# Shaping a minibinder against a Kocuria oxidase-domain protein

The site posed a mixed chemical problem: small nonpolar side chains, loop backbone and two phenylalanines lay among charged residues, and one binder surface had to accommodate them all. The target was a Kocuria protein containing a putative pyridoxamine 5'-phosphate oxidase domain. All structures and binding effects described here were computed, and none was measured.

Target sequence: MAGMTAENPYRDLTRDEMWQLLDDEPFGRLAVQAGGFVDIFPVNFVVHGKKLWFRTAPGSKLAALTVNDQVAFEADHRDEDRLRVSSVVLQGRARRVDDAQERELAESLGLRTWVRSFKPVFVVIEPDQIHGRSFPVGPADDSEDDDQD

Starting minibinder, 94 residues: SPLERLEGKDFDKMTLDEIIAFLKEILRAMIAQIPSQRAYLKAYFEMVKMSEKLLKEAEESTELSEEEVEQHKANIRYELTEIQRTLIRIARAQ

The predicted pose of the binder on its target:
């Protein structure tokens, strides 16, 4: 028997659940390699064609991606009613969108940024692996305690 | 040294044109001096060149409001400052 199920509070998300989470959560965290370091950047993204699309300005993250396209990405959802978090972690390859037809597609996706950008650069992340899990928020036995206001 | 020059610059006291000129100069020096990081350093150089183009285009635009131009310049300054921080990390690792 693999593990003790009564002591494992985690549930694996199905593939449909993972893609639905990514579709519903337009904000995540992108991890990149940058000159021998790992950096994390918040990004607003859109799911299309089982790929993640975002827009950015010229800068550190775009530079890093042009040298090393291997990235990790995470997005999550907190269900306050059920006191659970679902999280999707993805590994894949990021590339700049330079093709005219692909740029036209990217522009049609309604990509948002934290700050308006002038003449943005589009990036697409093509997944290699995707993993999703659901787990409880905080101690499992403390969620029902009366408050101590 | 590149590290001393990078740490000695306060981008808050510089214009965008001065920042761009400085970053181009320091990147040329670092590309020559740090061959193991040349691919990343060339990529940062390209980002500085793209930022310069965006700055000129924003300043010359007839379609952007003055507020939008200032917002885009602030975004460019932020990204160039992040490049400075990254270059400091690369230089310190040498």
């Amino acid at each position: 028997m693999a593990g003790m199920t009564a002591e494992n509070p985690y549930r694996d998300l199905t593939r449909d659940e993972m893609w639905q989470l990514l579709d519903d959560e337009p904000f995540g965290r992108l991890a990149v390699q940058a000159g021998g370091f790992v950096d994390i950047f918040p990004v607003n993204f859109v799911v299309h064609g089982k790929k993640l699309w975002f827009r950015t300005a010229p800068g550190s993250k775009l530079a890093a991606l042009t040298v090393n396209d291997q990235v990790a990405f995470e997005a999550d959802h907190r269900d306050e009613d059920r006191l659970r978090v679902s999280s999707v972690v993805l590994q894949g390859r990021a590339r700049r969108v330079d093709d005219a037809q692909e740029r036209e597609l990217a522009e049609s996706l309604g990509l948002r940024t934290w700050v308006r950008s002038f003449k943005p650069v589009f990036v697409v992340i093509e997944p290699d692996q995707i993993h999703g899990r659901s787990f409880p928020v905080g101690p499992a036995d403390d969620s029902e305690d009366d408050d101590q206001d | 040294s590149p590290l001393e020059r990078l740490e000695g610059k306060d981008f808050d006291k510089m214009t965008l044109d001065e920042i761009i000129a400085f970053l181009k100069e320091i990147l040329r020096a670092m590309i020559a001096q740090i061959p193991s990081q040349r691919a990343y350093l060339k990529a940062y150089f390209e980002m500085v060149k793209m930022s310069e183009k965006l700055l000129k285009e924003a300043e010359e635009s007839t379609e952007l409001s003055e507020e939008e131009v200032e917002q885009h310049k602030a975004n460019i300054r932020y990204e160039l400052t992040e490049i400075q921080r990254t270059l400091i990390r690369i230089a310190r690792a040498q």

The binder faced the target mainly through helix 3 (including positions 40–58) and helix 4 (including 68–89). A script chose the replacements, building each mutant on the working design, meaning the best one so far. Below, target residues are always labelled as such, and all others belong to the binder.

## 1. E79M and R89E

E79M with R89E was predicted to impair binding severely. E79 had rested against target A57 and G59, while R89 had touched target F37 and formed a salt bridge with target D39. Facing that aspartate with another acid may have been repulsive, but the mutant could not be placed reliably, leaving its contacts unknown. The starting design was retained.

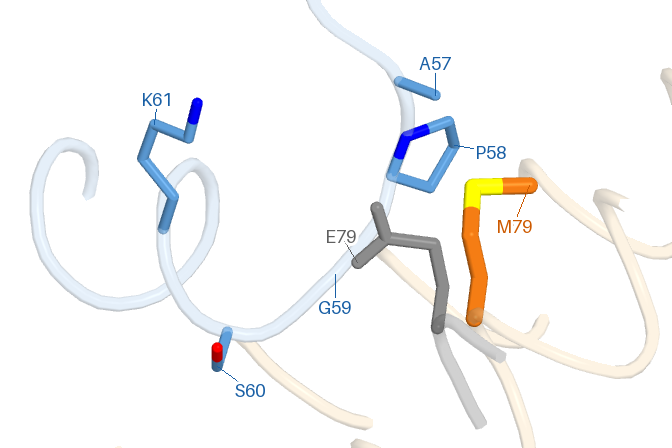
E79M, with the old side chain in gray, the new one in orange and target A57 through K61 in blue. Throughout, dashed lines are the polar contacts of just the one model drawn; the text goes by what most predictions agree on, which may be fewer bonds.

## 2. L54F, Q71E and H72R

L54F, Q71E and H72R strengthened predicted binding, and this mutant became the working design. Position 54 kept target P58 and F118 and exchanged target K119 for P120, plausibly because an aromatic ring suits proline and phenylalanine neighbors. E71 settled against target R116. The combination prevailed despite losing H72's hydrogen bond to the target F118 backbone and E57's salt bridge to target K119.

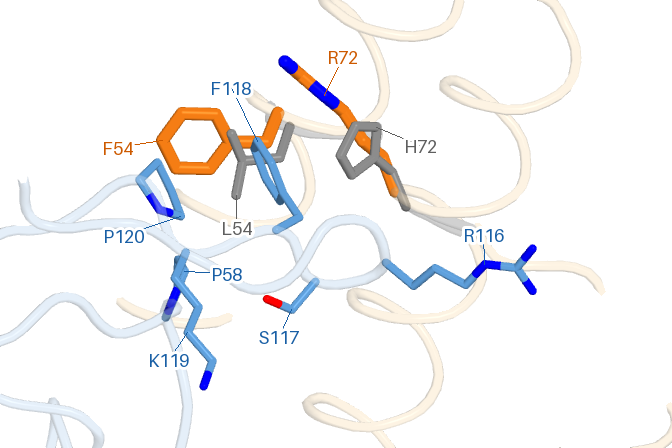
L54F and H72R beside target P58 and R116 through P120.

## 3. N75T and E82D

N75T and E82D were predicted to stabilize the complex, and both were carried forward. Threonine moved position 75's hydrogen bond from the backbone of target R116 to that of target F118. D82 hydrogen-bonded to target S60, which E82 had only grazed in the working design. These compact polar groups may have matched the spacing better.

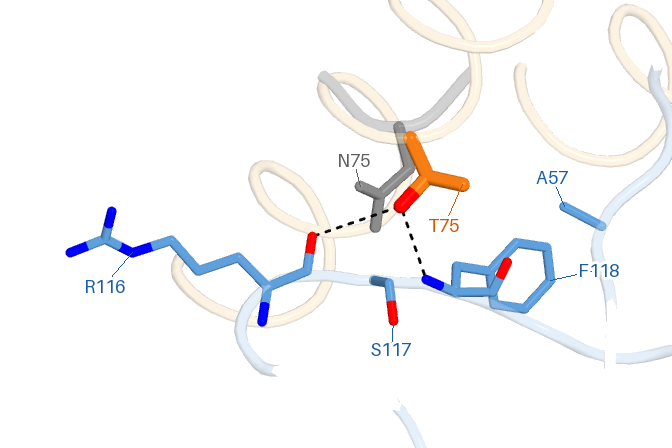
N75T near target R116, S117 and F118.

## 4. S51F and D82N

The mutant carrying S51F and D82N was far inferior by the score and was dropped. F51 reached target P58 and G59, but E79 lost both and I83 lost the glycine, suggesting that the ring crowded out helix 4. N82 also gave up the hydrogen bond to target S60.

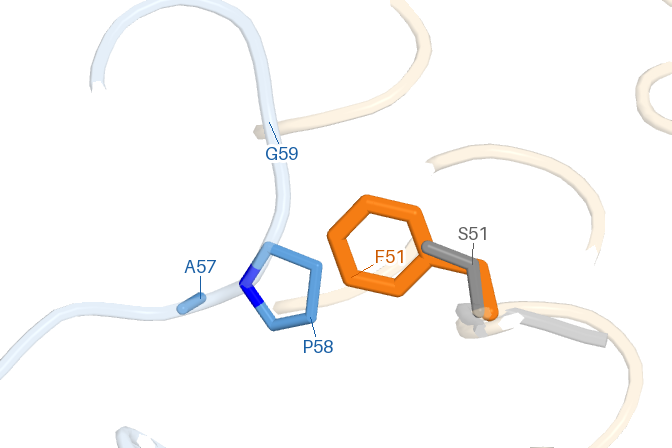
S51F beside target A57, P58 and G59.

## 5. T75S and I83E

With T75S and I83E, predicted binding was much weaker, so neither was kept. S75 preserved the bond to the target F118 backbone, whereas E83 left target G59 and S60, perhaps because a charge was hard to bury there. The binder shifted, and Q37 and Y40 came away from target G35.

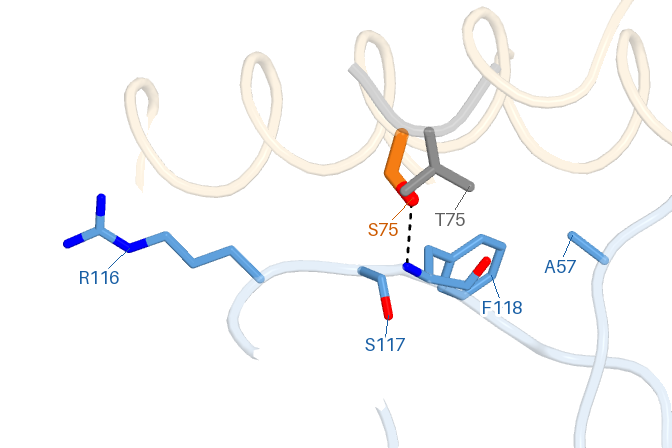
T75S alongside target S117 and F118.

## 6. Y40F and R72H

Y40F and R72H made the binder less likely to bind, by the model, and were discarded. F40 retained target A34, G35 and V67 but lost target A64, while H72 touched target F118 as arginine had. The tyrosine hydroxyl may have supplied useful reach, although its effect was not isolated.

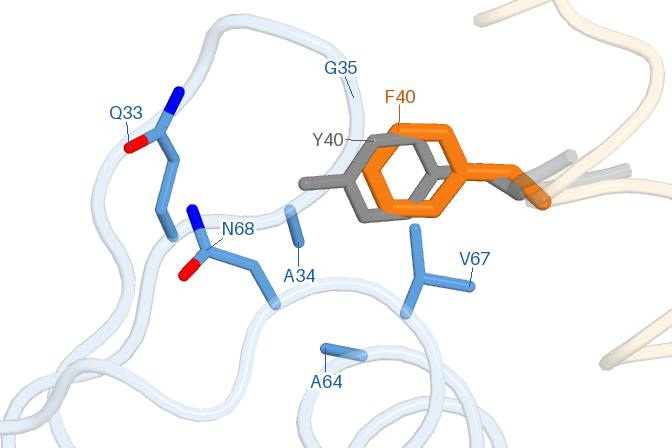
Y40F among target A34, G35, A64 and V67.

## 7. Y40H, M47E and T75M

Y40H, M47E and T75M were predicted to destabilize the complex greatly, and the working design stood. H40 held only target V67, and M75 lost the hydrogen bond to target F118. E47 gained a salt bridge to target R96 and a bond to the target G59 backbone, but stripping water from a carboxylate beside target P58, L62 and A63 was probably costly.

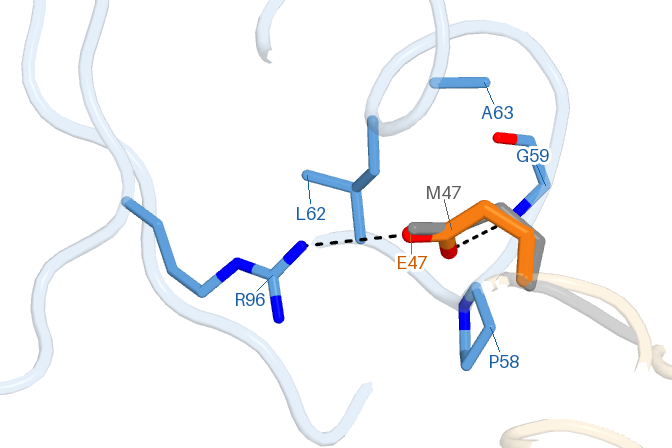
M47E with target P58, G59, L62, A63 and R96.

## 8. E71W, R72M and I83S

The combination of E71W, R72M and I83S was inferior by the score and was set aside. W71 and M72 kept their predecessors' partners, target R116 and F118 respectively. The clearest loss was at position 83, where serine, presumably too small, no longer met target G59 and S60.

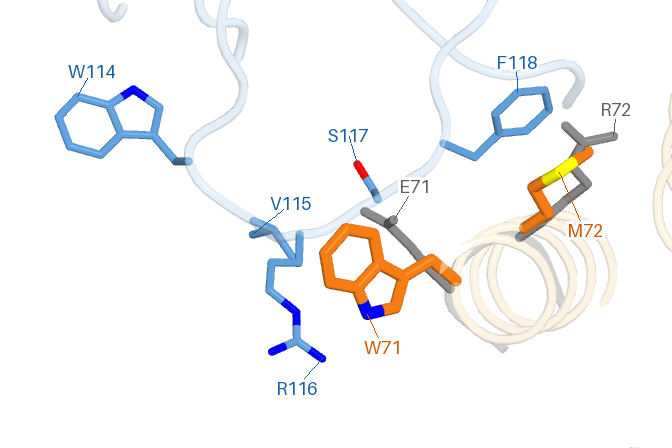
E71W and R72M along target W114 through F118.

## 9. M50L, D82N and R89I

Predicted binding fell sharply with M50L, D82N and R89I, and none was adopted. L50 still met target P58, and I89 still met target F37. The likelier cause was the loss of polar links: the salt bridge to target D39, the hydrogen bond to target S60, and Q37's bond to the target G35 backbone.

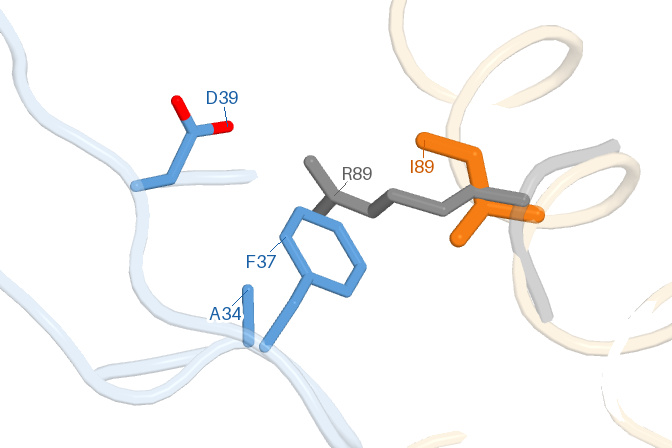
R89I near target A34, F37 and D39.

## 10. T75F, I83Y and A93I

T75F, I83Y and A93I were predicted to impair binding greatly and were rejected. F75 spread across target S117 through K119 without threonine's hydrogen bond, Y83 lost target S60, and I93 leaned on target F37. E71 and E79 also shed contacts, suggesting that the added bulk disturbed the seating of helix 4.

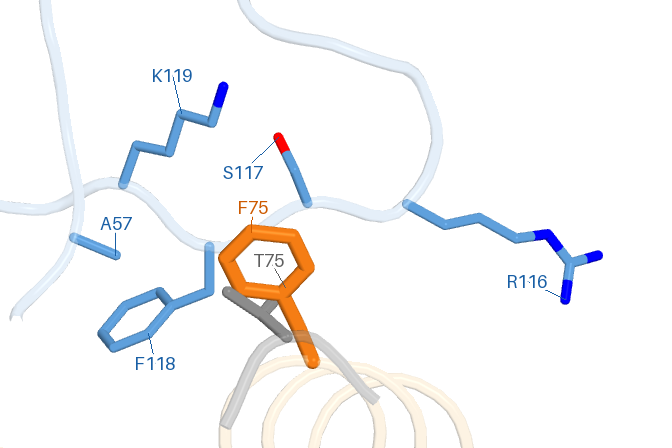
T75F beside target S117, F118 and K119.

## 11. F54Q and D82E

By the model, the mutant with F54Q and D82E was much less likely to bind, and it went no further. Q54 kept target P58 but lost target F118 and P120. E82 scarcely reached target S60, which hydrogen-bonded to T86 instead. That substitute apparently could not offset losing both the ring and the aspartate.

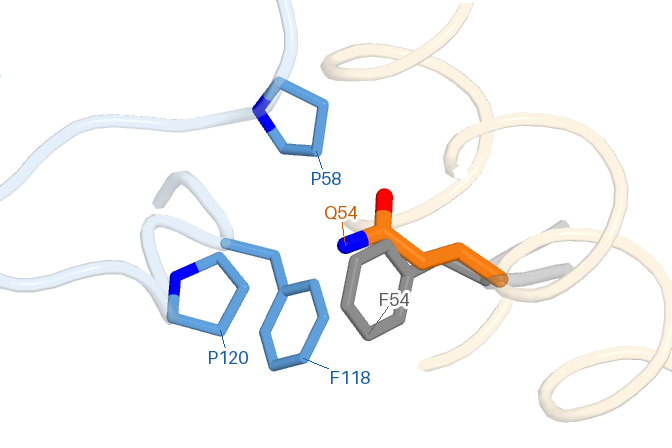
F54Q with target P58, F118 and P120.

## 12. E71Q, T75Y and R89Y

E71Q, T75Y and R89Y weakened predicted binding and were not retained. Q71 gained a hydrogen bond to the target S117 backbone. Y75 touched more of the target but lost the bond to target F118, and Y89 kept target F37 without the salt bridge to target D39. Aromatic contact seemed a poor exchange for these polar pairings.

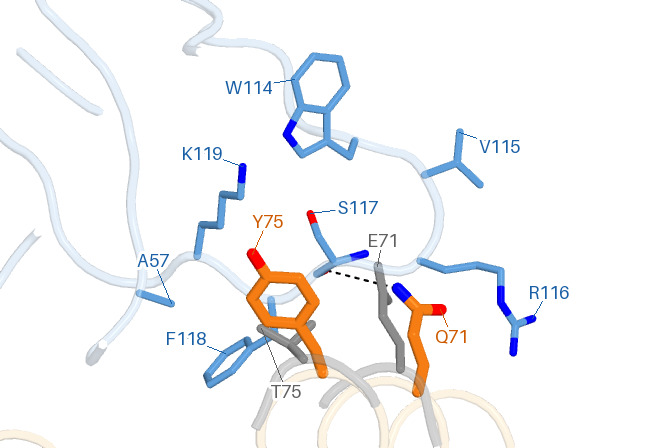
T75Y and E71Q near target A57 and R116 through K119.

## 13. Q37E, S51A and I83N

Together, Q37E, S51A and I83N were far inferior by the score, leaving the working design unchanged. E37, in a loop, lost the bond to the target G35 backbone, while position 51 stayed marginal. N83 lost target G59, E79 left target P58 and G59, and D82's bond to target S60 disappeared. Isoleucine may have helped to seat its neighbors.

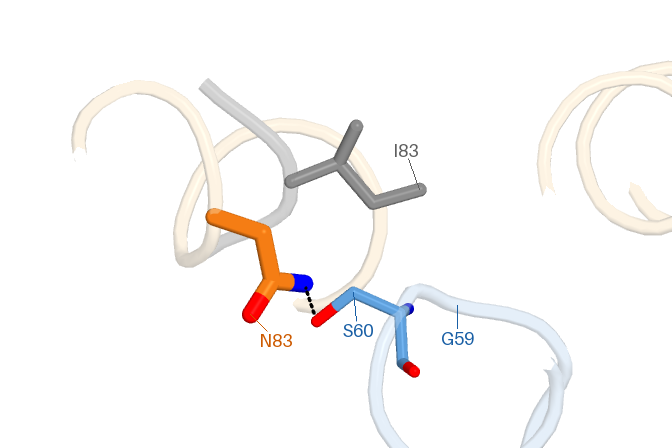
I83N beside target G59 and S60.

## 14. Y44F and T86N

Y44F and T86N were predicted to improve binding, and both entered the working design. F44 covered target S60 and A63 as tyrosine had. N86 hydrogen-bonded to target S60, which threonine had merely brushed, while Y40 gained target A63 and A43 gained target T66. Both the new bond and a closer fit of helix 3 could have contributed.

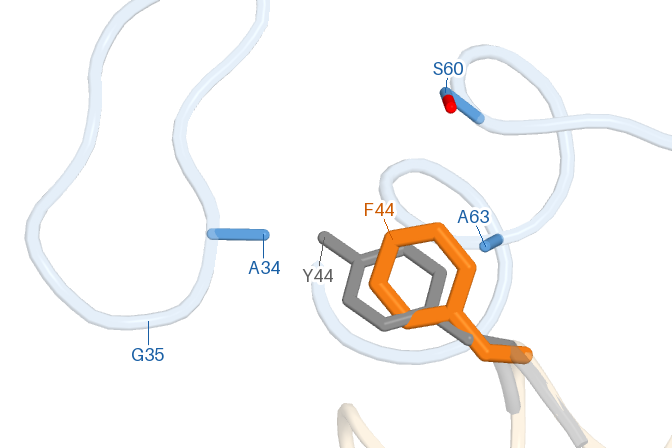
Y44F near target S60 and A63.

## 15. Q37V and E79M

Q37V and E79M left predicted binding about the same and were not carried forward. V37 lost the hydrogen bond to target G35, while M79 lay against target A57, P58 and G59 just as glutamate had. Unless opposing effects cancelled, neither that bond nor the charge at 79 was essential, which points toward R89E as the larger problem in the first mutant.

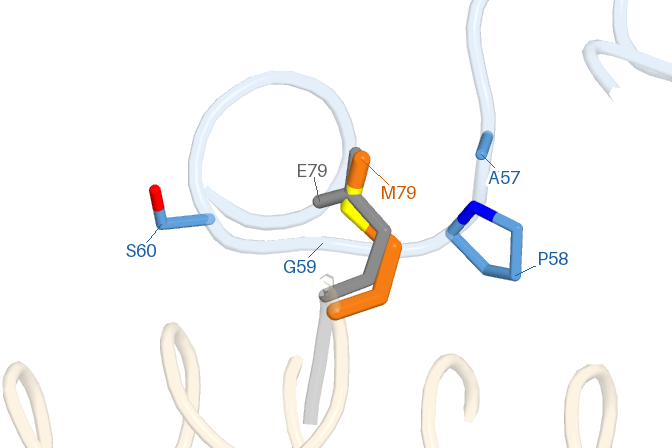
E79M alongside target A57, P58 and G59.

## 16. F44Y, E79R and R89E

F44Y, E79R and R89E were predicted to destabilize the complex and were discarded. Y44 kept the same partners, but R79 left target A57 through G59 and brought its positive charge close to target K119. E89 lost the salt bridge to target D39, and N86 lost its bond to target S60. Either charge reversal could have been responsible.

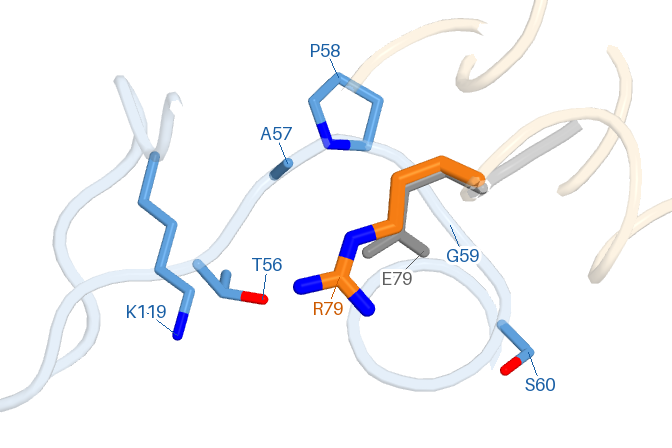
E79R near target A57, P58, G59 and K119.

## The final design

Mutant 14 was the best overall, far superior to the start by the score and with a confidently predicted interface. It carried Y44F, L54F, Q71E, H72R, N75T, E82D and T86N.

Final sequence: SPLERLEGKDFDKMTLDEIIAFLKEILRAMIAQIPSQRAYLKAFFEMVKMSEKFLKEAEESTELSEEEVEERKATIRYELTDIQRNLIRIARAQ

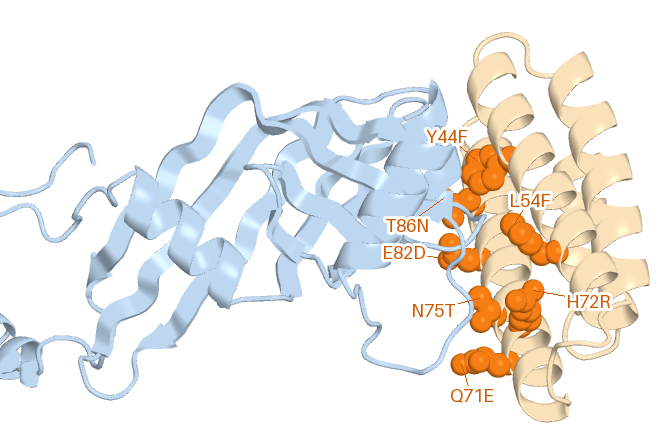
The final complex, with the target in pale blue, the binder in pale orange and side chains that differ from the start as orange spheres.

## What the predictions favored

Because replacements always came in groups, preferences at single positions remain inferences. On helix 3, the predictions favored aromatic and nonpolar side chains: Y40 across target A34, G35, A64 and V67, F44 on target S60 and A63, M47 beside target P58 and L62, and F54 among target P58, F118 and P120.

On helix 4, they favored well-placed polar groups: T75 bonding to the target F118 backbone, D82 and N86 sharing target S60, and a positive R89 paired with target D39. Among these, the nonpolar I83 covered target G59. Positions 37 and 79 appeared more tolerant, accepting valine and methionine together.

The changes to avoid, by these predictions, were polar residues at 54 or 83, an acid at 47, bulky rings at 51, 75 or 83, a positive charge at 79, and loss of the aspartate at 82 or the arginine at 89.